Biochemist: The site mixes greasy patches and exposed backbone with charges of both signs. How does a nanobody cover it without burying a charge badly?

Structural biologist: That is the problem posed by this target, an eL8/eL30/eS12/Gadd45 domain ribosomal protein from TACK group archaea. All structures and binding changes here are computed, with no measurement to confirm them.

Biochemist: The target sequence is MKILNKSQIEGFLSQVVKKGKIIYGTNEVLEELKGSKAVIVSQSIKPNVRQKLYRDCKKNSIPIIEYDGSSIELGRAIGKNFRISVLSIKSTGGYDLKEILPEVKS

The starting nanobody, our first parent, is DVQLQESGGGLVQAGGSLRLSCAASGSIDDFYEVGWWRQAPGKEREFVARIDYWGGIKLADSVKGRFTISIDSAENTLALQMNRLKPEDTAVYYCFAWRENDYWGQGTQVTVSS

Co-folded model of the target and the binder:
Amino acid sequence: MKILNKSQIEGFLSQVVKKGKIIYGTNEVLEELKGSKAVIVSQSIKPNVRQKLYRDCKKNSIPIIEYDGSSIELGRAIGKNFRISVLSIKSTGGYDLKEILPEVKS
Amino acid sequence: DVQLQESGGGLVQAGGSLRLSCAASGSIDDFYEVGWWRQAPGKEREFVARIDYWGGIKLADSVKGRFTISIDSAENTLALQMNRLKPEDTAVYYCFAWRENDYWGQGTQVTVSS
Repeated sequence: MKILNKSQIEGFLSQVVKKGKIIYGTNEVLEELKGSKAVIVSQSIKPNVRQKLYRDCKKNSIPIIEYDGSSIELGRAIGKNFRISVLSIKSTGGYDLKEILPEVKS
Repeated sequence: DVQLQESGGGLVQAGGSLRLSCAASGSIDDFYEVGWWRQAPGKEREFVARIDYWGGIKLADSVKGRFTISIDSAENTLALQMNRLKPEDTAVYYCFAWRENDYWGQGTQVTVSS
């Protein structure tokens, strides 16, 4: 079974940033959480922020994907030259989100 | 407070299988993440497998294709099926869950002889 890696998430994000919609930043993601297709968190996220995101995402049935890279690397994946610790995919632009979701238990 | 109790450890020959179980005193579905970690003598505790609240599964690269993690909601247990065991899988295996706090079991010994 497929375990997601950093490169697969980065490849998907490079496509979604072109034809879809991504919101980034902790406050921005939390304020616009409803309607998000998935949330991606970097390894650099602060523990209290991670806990709040998990709570809110569970409440809203939104998957969280842990990205195995730094906030700098996540920013670069969407074409930014600054740190991004959290982003939300609002629209995939036609790409299949399941390409980056871990296997879902039955 | 939540209590976690592992079972199913033991001695097994290389190439064999074991199934670990973890019983939780509270509803296992209330956690954000549940999973398994292990610690070999003289090493730091290392990640083995997890299930997130939305059903996402992650396994450590070293056990991918050999181990399977699952939840039995009816029995309120977390399981780890370990196949094709190797001597390097020898460790104390810990059940782990978190929500507002981290919760750990006491550990169960798995020993794989060559």

Numbering runs sequentially along each chain, and mutations are always the nanobody's. What does p.Gly55Tyr + p.Gly56Val + p.Ile57Asn do?

Structural biologist: Predicted binding is reduced. In the parent's CDR2, Gly55 and Ile57 pair backbones with target Lys105 and Glu103, while Gly56 grazes Pro102. Side chains may crowd this glycine-rich stretch, but the mutant has no reliable pose to show it.

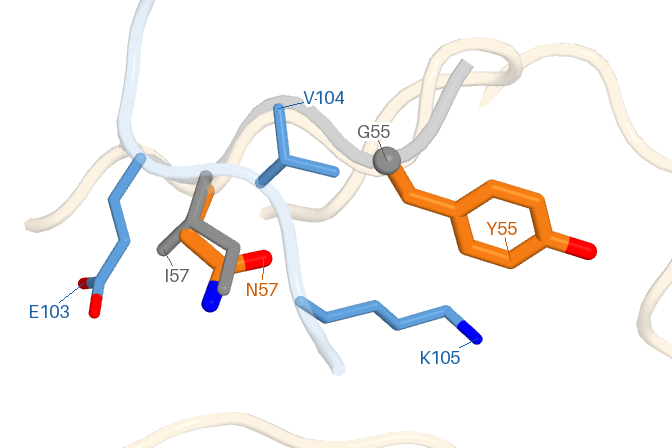
Overlay of p.Gly55Tyr + p.Ile57Asn on the parent's pose near target Glu103 and Lys105, with old side chains gray, new ones orange and target residues blue. Here and below, any dashes link polar atoms that lie close in one sampled model; the text counts only contacts that most of the models share.

Biochemist: And p.Tyr53Gly?

Structural biologist: It is computed to be unfavorable, and the pose becomes uncertain. CDR2's Tyr53 lies against target Tyr54, Cys57 and Lys58 and hydrogen-bonds to the Ile62 backbone. Glycine presumably leaves that surface uncovered.

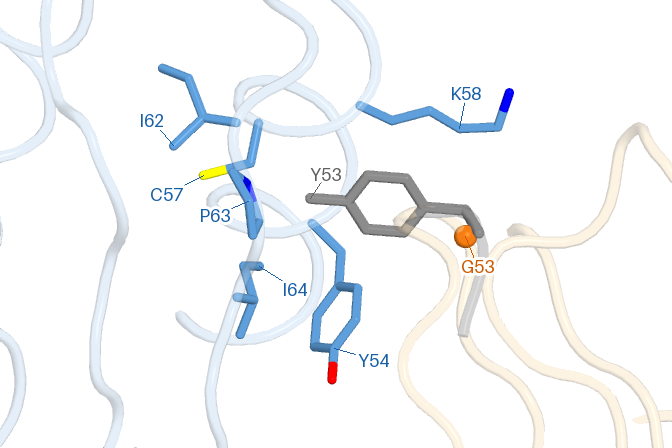
Overlay of p.Tyr53Gly near target Tyr54, Cys57, Lys58 and Ile62.

Biochemist: What about p.Ile51Glu + p.Trp54Phe + p.Gly55Phe?

Structural biologist: A predicted loss, with no dependable placement. The parent's Ile51 rests on target Lys105, and its Trp54 covers target Pro63, Ile64, Leu101 and Pro102, hydrogen-bonding to the Ile64 backbone. Phenylalanine lacks the indole NH, though any of these mutations could be responsible.

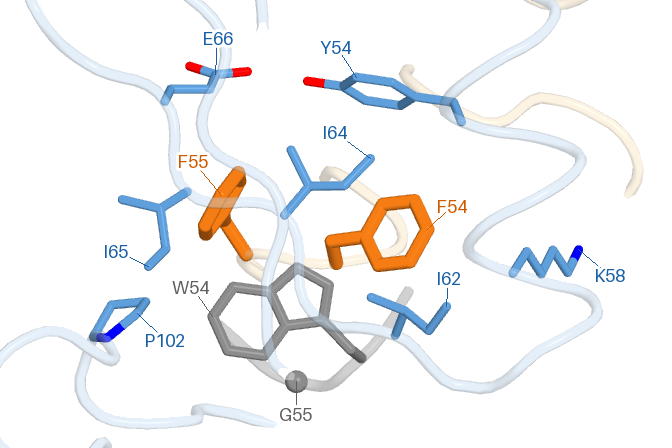
View of p.Trp54Phe + p.Gly55Phe near target Ile62, Ile64 and Pro102.

Biochemist: How does p.Asp52Phe fare?

Structural biologist: Predicted binding is improved, and this becomes the parent. Asp52 in CDR2 only brushes target Tyr54 and Ile64; phenylalanine brushes Tyr54 and Glu66. Such light contacts explain little, but removing an acid near target Glu66 may help.

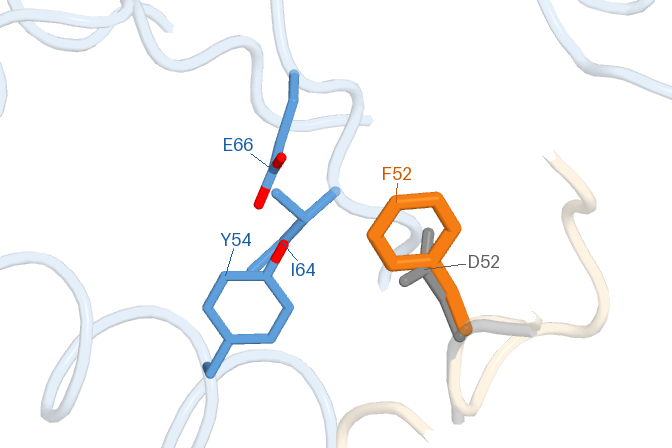
View of p.Asp52Phe near target Tyr54, Ile64 and Glu66.

Biochemist: Then p.Phe52Tyr + p.Tyr53Trp + p.Gly56Ser?

Structural biologist: The modelled interaction gets much weaker, leaving no trustworthy pose. Nanobody positions 52 and 56 make only glancing contact, so I suspect tryptophan fits Tyr53's niche poorly, though that isn't isolated.

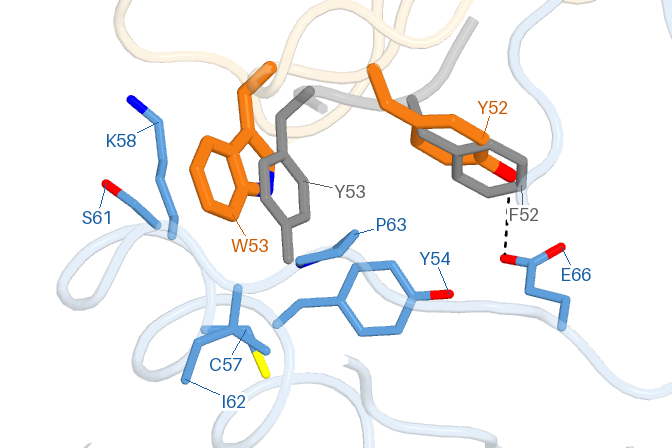
View of p.Phe52Tyr + p.Tyr53Trp near target Tyr54, Lys58 and Ile62.

Biochemist: What happens with p.Arg50Asp?

Structural biologist: A large predicted loss, and the pose is unresolved. The nanobody's Arg50, in CDR2, forms a salt bridge with target Glu66 despite lying near the target's own Arg50. Aspartate would put acid against acid, which probably outweighs any relief between the arginines.

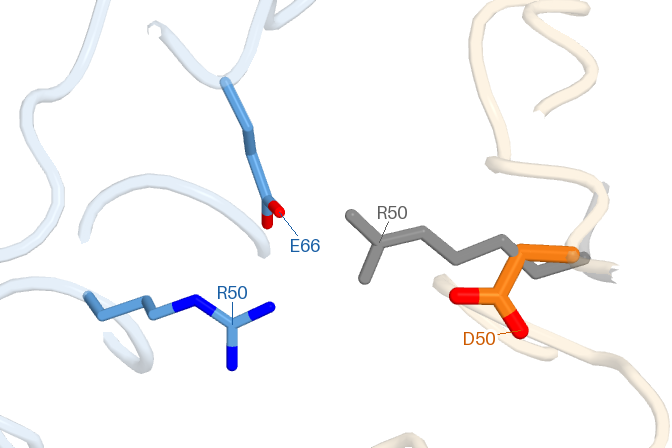
Overlay of p.Arg50Asp near target Arg50 and Glu66.

Biochemist: And p.Tyr32Phe + p.Tyr53His + p.Ile57Thr?

Structural biologist: That is computed to be strongly unfavorable. In the parent, CDR1's Tyr32 leans on target Tyr54, Arg55 and Lys58, and Ile57 now meets target Met1 and Lys105. Histidine may replace Tyr53 poorly, being smaller and more polar, but no credible pose emerges to check.

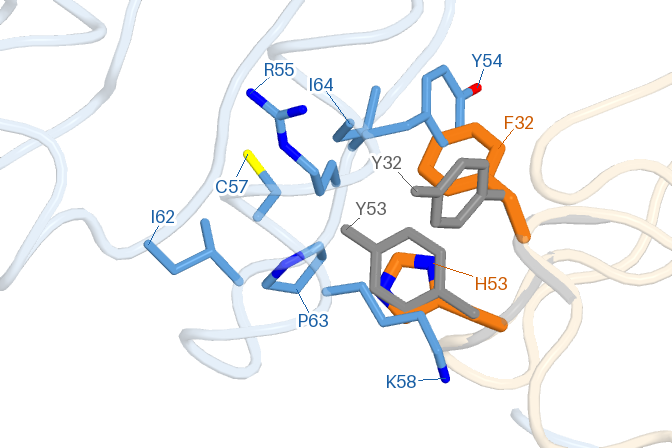
Overlay of p.Tyr32Phe + p.Tyr53His near target Tyr54, Arg55 and Lys58.

Biochemist: What of p.Phe52Tyr + p.Tyr53Phe + p.Ile57Pro?

Structural biologist: Predicted binding is sharply reduced, with no settled pose. The nanobody loses Tyr53's hydroxyl, and proline removes position 57's backbone NH and could distort CDR2. Their effects can't be separated.

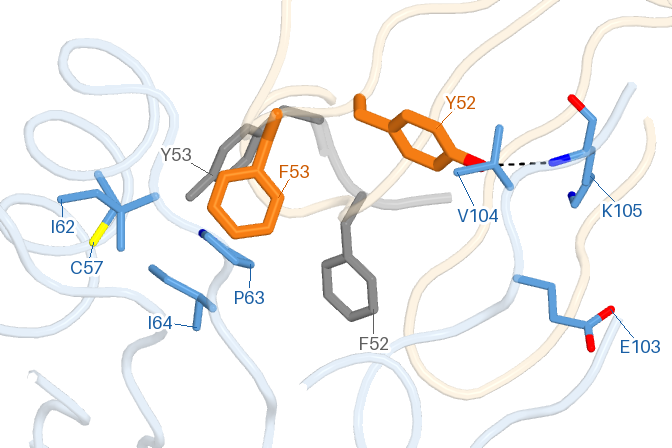
View of p.Phe52Tyr + p.Tyr53Phe near target Cys57, Ile62 and Ile64.

Biochemist: How about p.Tyr32Phe + p.Glu33Asp + p.Tyr53Phe?

Structural biologist: A large predicted loss. Both new rings still pack on the target helix, and Phe52 reaches target Pro102. But the shorter Asp33 in CDR1 loses Glu33's salt bridge to target Arg50, Phe53 cannot hydrogen-bond to target Ile62, and the nanobody's Trp54 loses its bond to target Ile64 and its contact with Leu101. The damage may be cumulative.

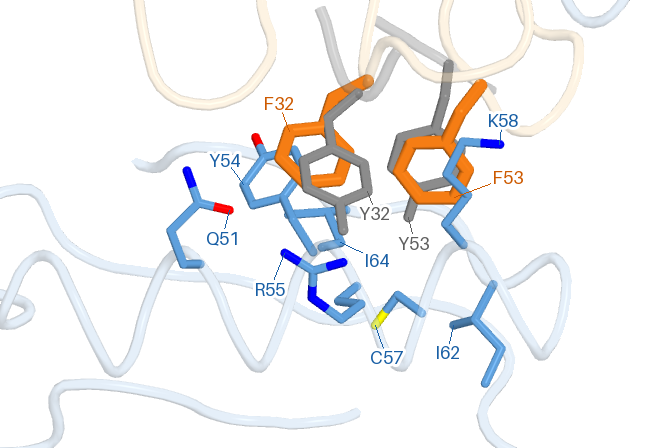
View of p.Tyr32Phe + p.Tyr53Phe near target Gln51, Tyr54 and Lys58.

Biochemist: And p.Phe52Leu + p.Tyr53Phe + p.Arg99Asp?

Structural biologist: Predicted binding is essentially unchanged, so the parent stays. Leu52 settles on target Tyr54, and Phe53 trades the hydrogen bond for packing on target Ile64. In CDR3, Asp99 drops Arg99's backbone bond to target Gln51. Tyr53's hydroxyl seems dispensable here, perhaps offset by the added packing.

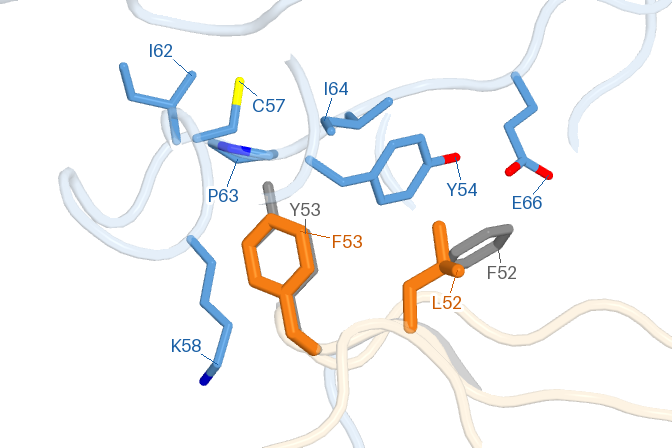
View of p.Phe52Leu + p.Tyr53Phe near target Tyr54, Ile62 and Ile64.

Biochemist: What does p.Val34Leu + p.Ile57Thr + p.Glu100Lys do?

Structural biologist: The modelled interaction gets stronger, making this the parent. Thr57 exchanges isoleucine's packing for hydrogen bonds with the backbone of target Met1 and Ile3, and the nanobody's Phe52 and Trp54 also reach Ile3. CDR3's Lys100 rests on target Gln51, which glutamate only skimmed; CDR1's position 34 still makes no lasting contact. Engaging the target's N-terminus may help, but threonine also appeared in a losing mutant and can't take sole credit.

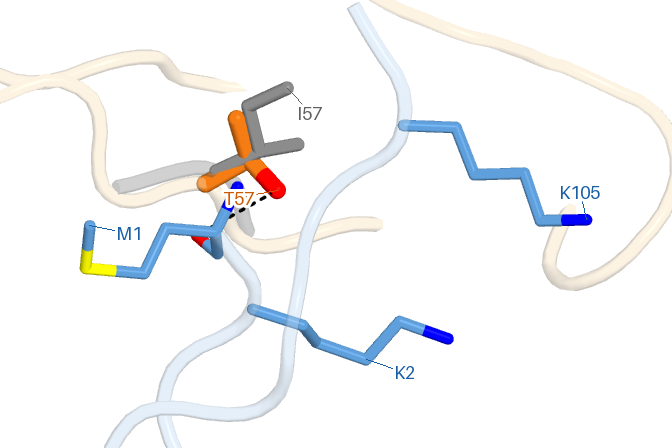
View of p.Ile57Thr near target Met1, Lys2 and Lys105.

Biochemist: Then p.Tyr53Leu + p.Trp54Leu + p.Arg99His?

Structural biologist: Predicted binding is greatly reduced, and placement is uncertain. The parent's Arg99 now hardly meets target Gln51, so the likelier cause is losing both CDR2 rings. Leucine offers neither their broad faces nor their hydrogen-bond donors.

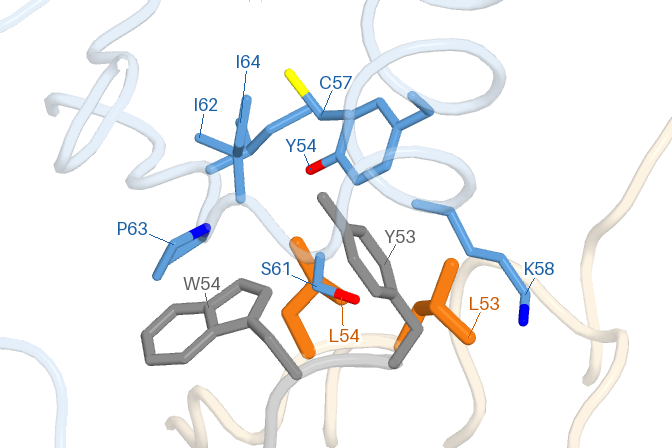
Overlay of p.Tyr53Leu + p.Trp54Leu near target Tyr54, Pro63 and Ile64.

Biochemist: And p.Arg50Trp + p.Trp54Ile + p.Thr57Arg?

Structural biologist: It is computed to be very unfavorable, without a convincing pose. The mutations remove the arginine paired with target Glu66, the indole over target Pro63 and Ile64, and the threonine beside target Met1. Any could matter.

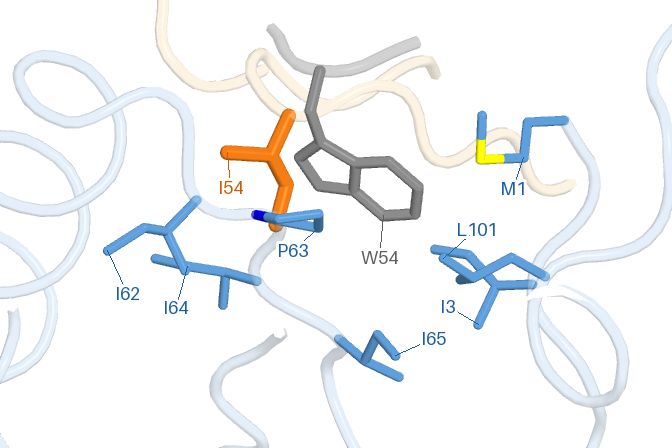
Overlay of p.Trp54Ile near target Ile3, Pro63 and Ile64.

Biochemist: What about p.Glu33Tyr + p.Phe52Leu + p.Tyr53Asn?

Structural biologist: A large predicted loss, with no firm pose. Glu33's bridge to target Arg50 goes, as do the ring on target Ile3 and the ring along the helix. Leu52 was tolerated in another combination, so suspicion falls on the bulky Tyr33 or the small, polar Asn53.

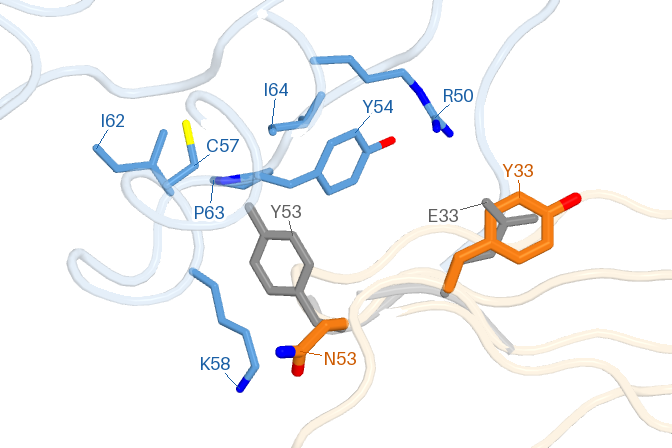
Overlay of p.Glu33Tyr + p.Tyr53Asn near target Arg50, Tyr54 and Lys58.

Biochemist: How does p.Asp30Leu + p.Arg50Phe + p.Thr57Gln fare?

Structural biologist: The modelled interaction gets far weaker, and the pose is doubtful. CDR1's Asp30 merely skims target Lys58. More plausibly, phenylalanine leaves target Glu66 unpaired, or glutamine disturbs the bonding to target Met1.

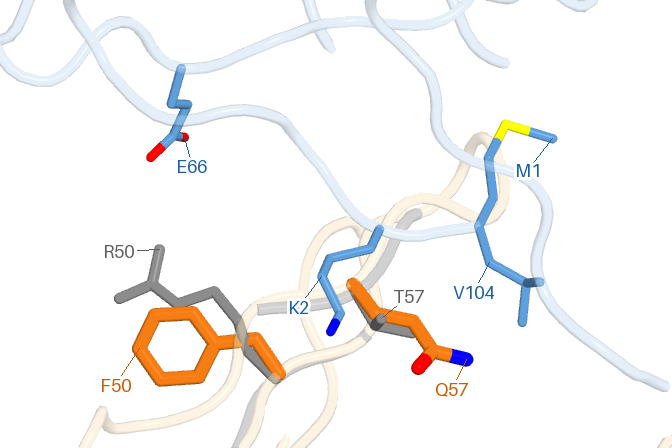
Overlay of p.Arg50Phe + p.Thr57Gln near target Met1 and Glu66.

Biochemist: And p.Phe31Tyr + p.Trp98Tyr + p.Arg99Thr?

Structural biologist: Predicted binding is much reduced, though local contacts hardly change. CDR3's Tyr98 packs on target Arg50 and Tyr54 as tryptophan does, and nanobody positions 31 and 99 still graze target Lys58 and Gln51. Elsewhere, Phe52 and Trp54 leave target Ile3, and Thr57 loses a bond to target Met1. Perhaps the smaller ring lets the nanobody shift.

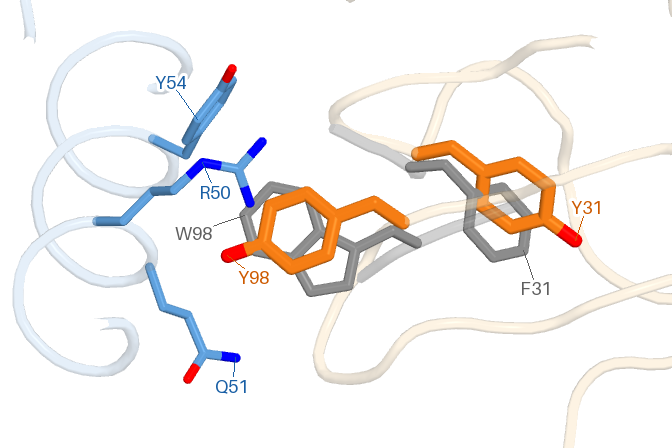
View of p.Phe31Tyr + p.Trp98Tyr near target Arg50, Gln51 and Tyr54.

Biochemist: What happens with p.Glu33Ile + p.Lys100Glu + p.Asp102Asn?

Structural biologist: A predicted gain, and it is kept. Ile33 packs on target Tyr54, giving up the bridge to target Arg50 but also the repulsion from target Glu66. The two chains' Arg50 residues move apart. Position 100 reverts to skimming target Gln51, CDR3's position 102 stays without steady contact, and Phe52 and Trp54 leave target Ile3. Less electrostatic conflict may explain it, though no mutation is isolated.

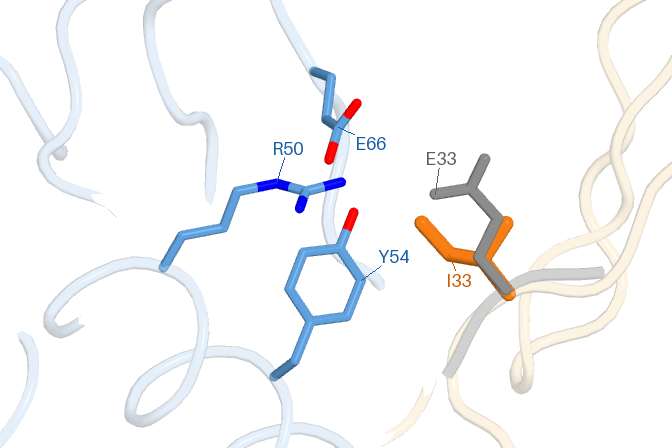
View of p.Glu33Ile near target Arg50, Tyr54 and Glu66.

Biochemist: Which design is best overall?

Structural biologist: That one, with a confident pose and predicted binding far better than the start's. It carries p.Glu33Ile + p.Val34Leu + p.Asp52Phe + p.Ile57Thr + p.Asp102Asn, and reads DVQLQESGGGLVQAGGSLRLSCAASGSIDDFYILGWWRQAPGKEREFVARIFYWGGTKLADSVKGRFTISIDSAENTLALQMNRLKPEDTAVYYCFAWRENNYWGQGTQVTVSS

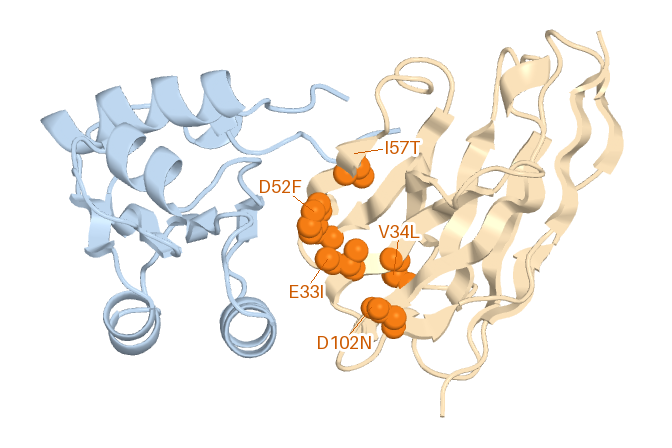
The final complex, target pale blue and nanobody pale orange, with side chains that differ from the start as orange spheres.

Biochemist: So what does this target want?

Structural biologist: The predictions favor aromatic rings against its helix: nanobody Tyr32, Tyr53 and Trp98 around target Tyr54, with phenylalanine tolerated at 53 in one combination. They favor the nanobody's Trp54 on target Pro63 and Ile64, and its Arg50 opposite target Glu66. Nanobody Lys58 also pairs with target Asp68 in the model, though it is never varied. Hydrophobic side chains suit nanobody position 52 and, on evidence from combined mutations, isoleucine suits 33 and threonine 57. The predictions argue against acids facing target Glu66, shrinking the CDR2 rings and, more tentatively, filling in the glycines at nanobody positions 55 and 56.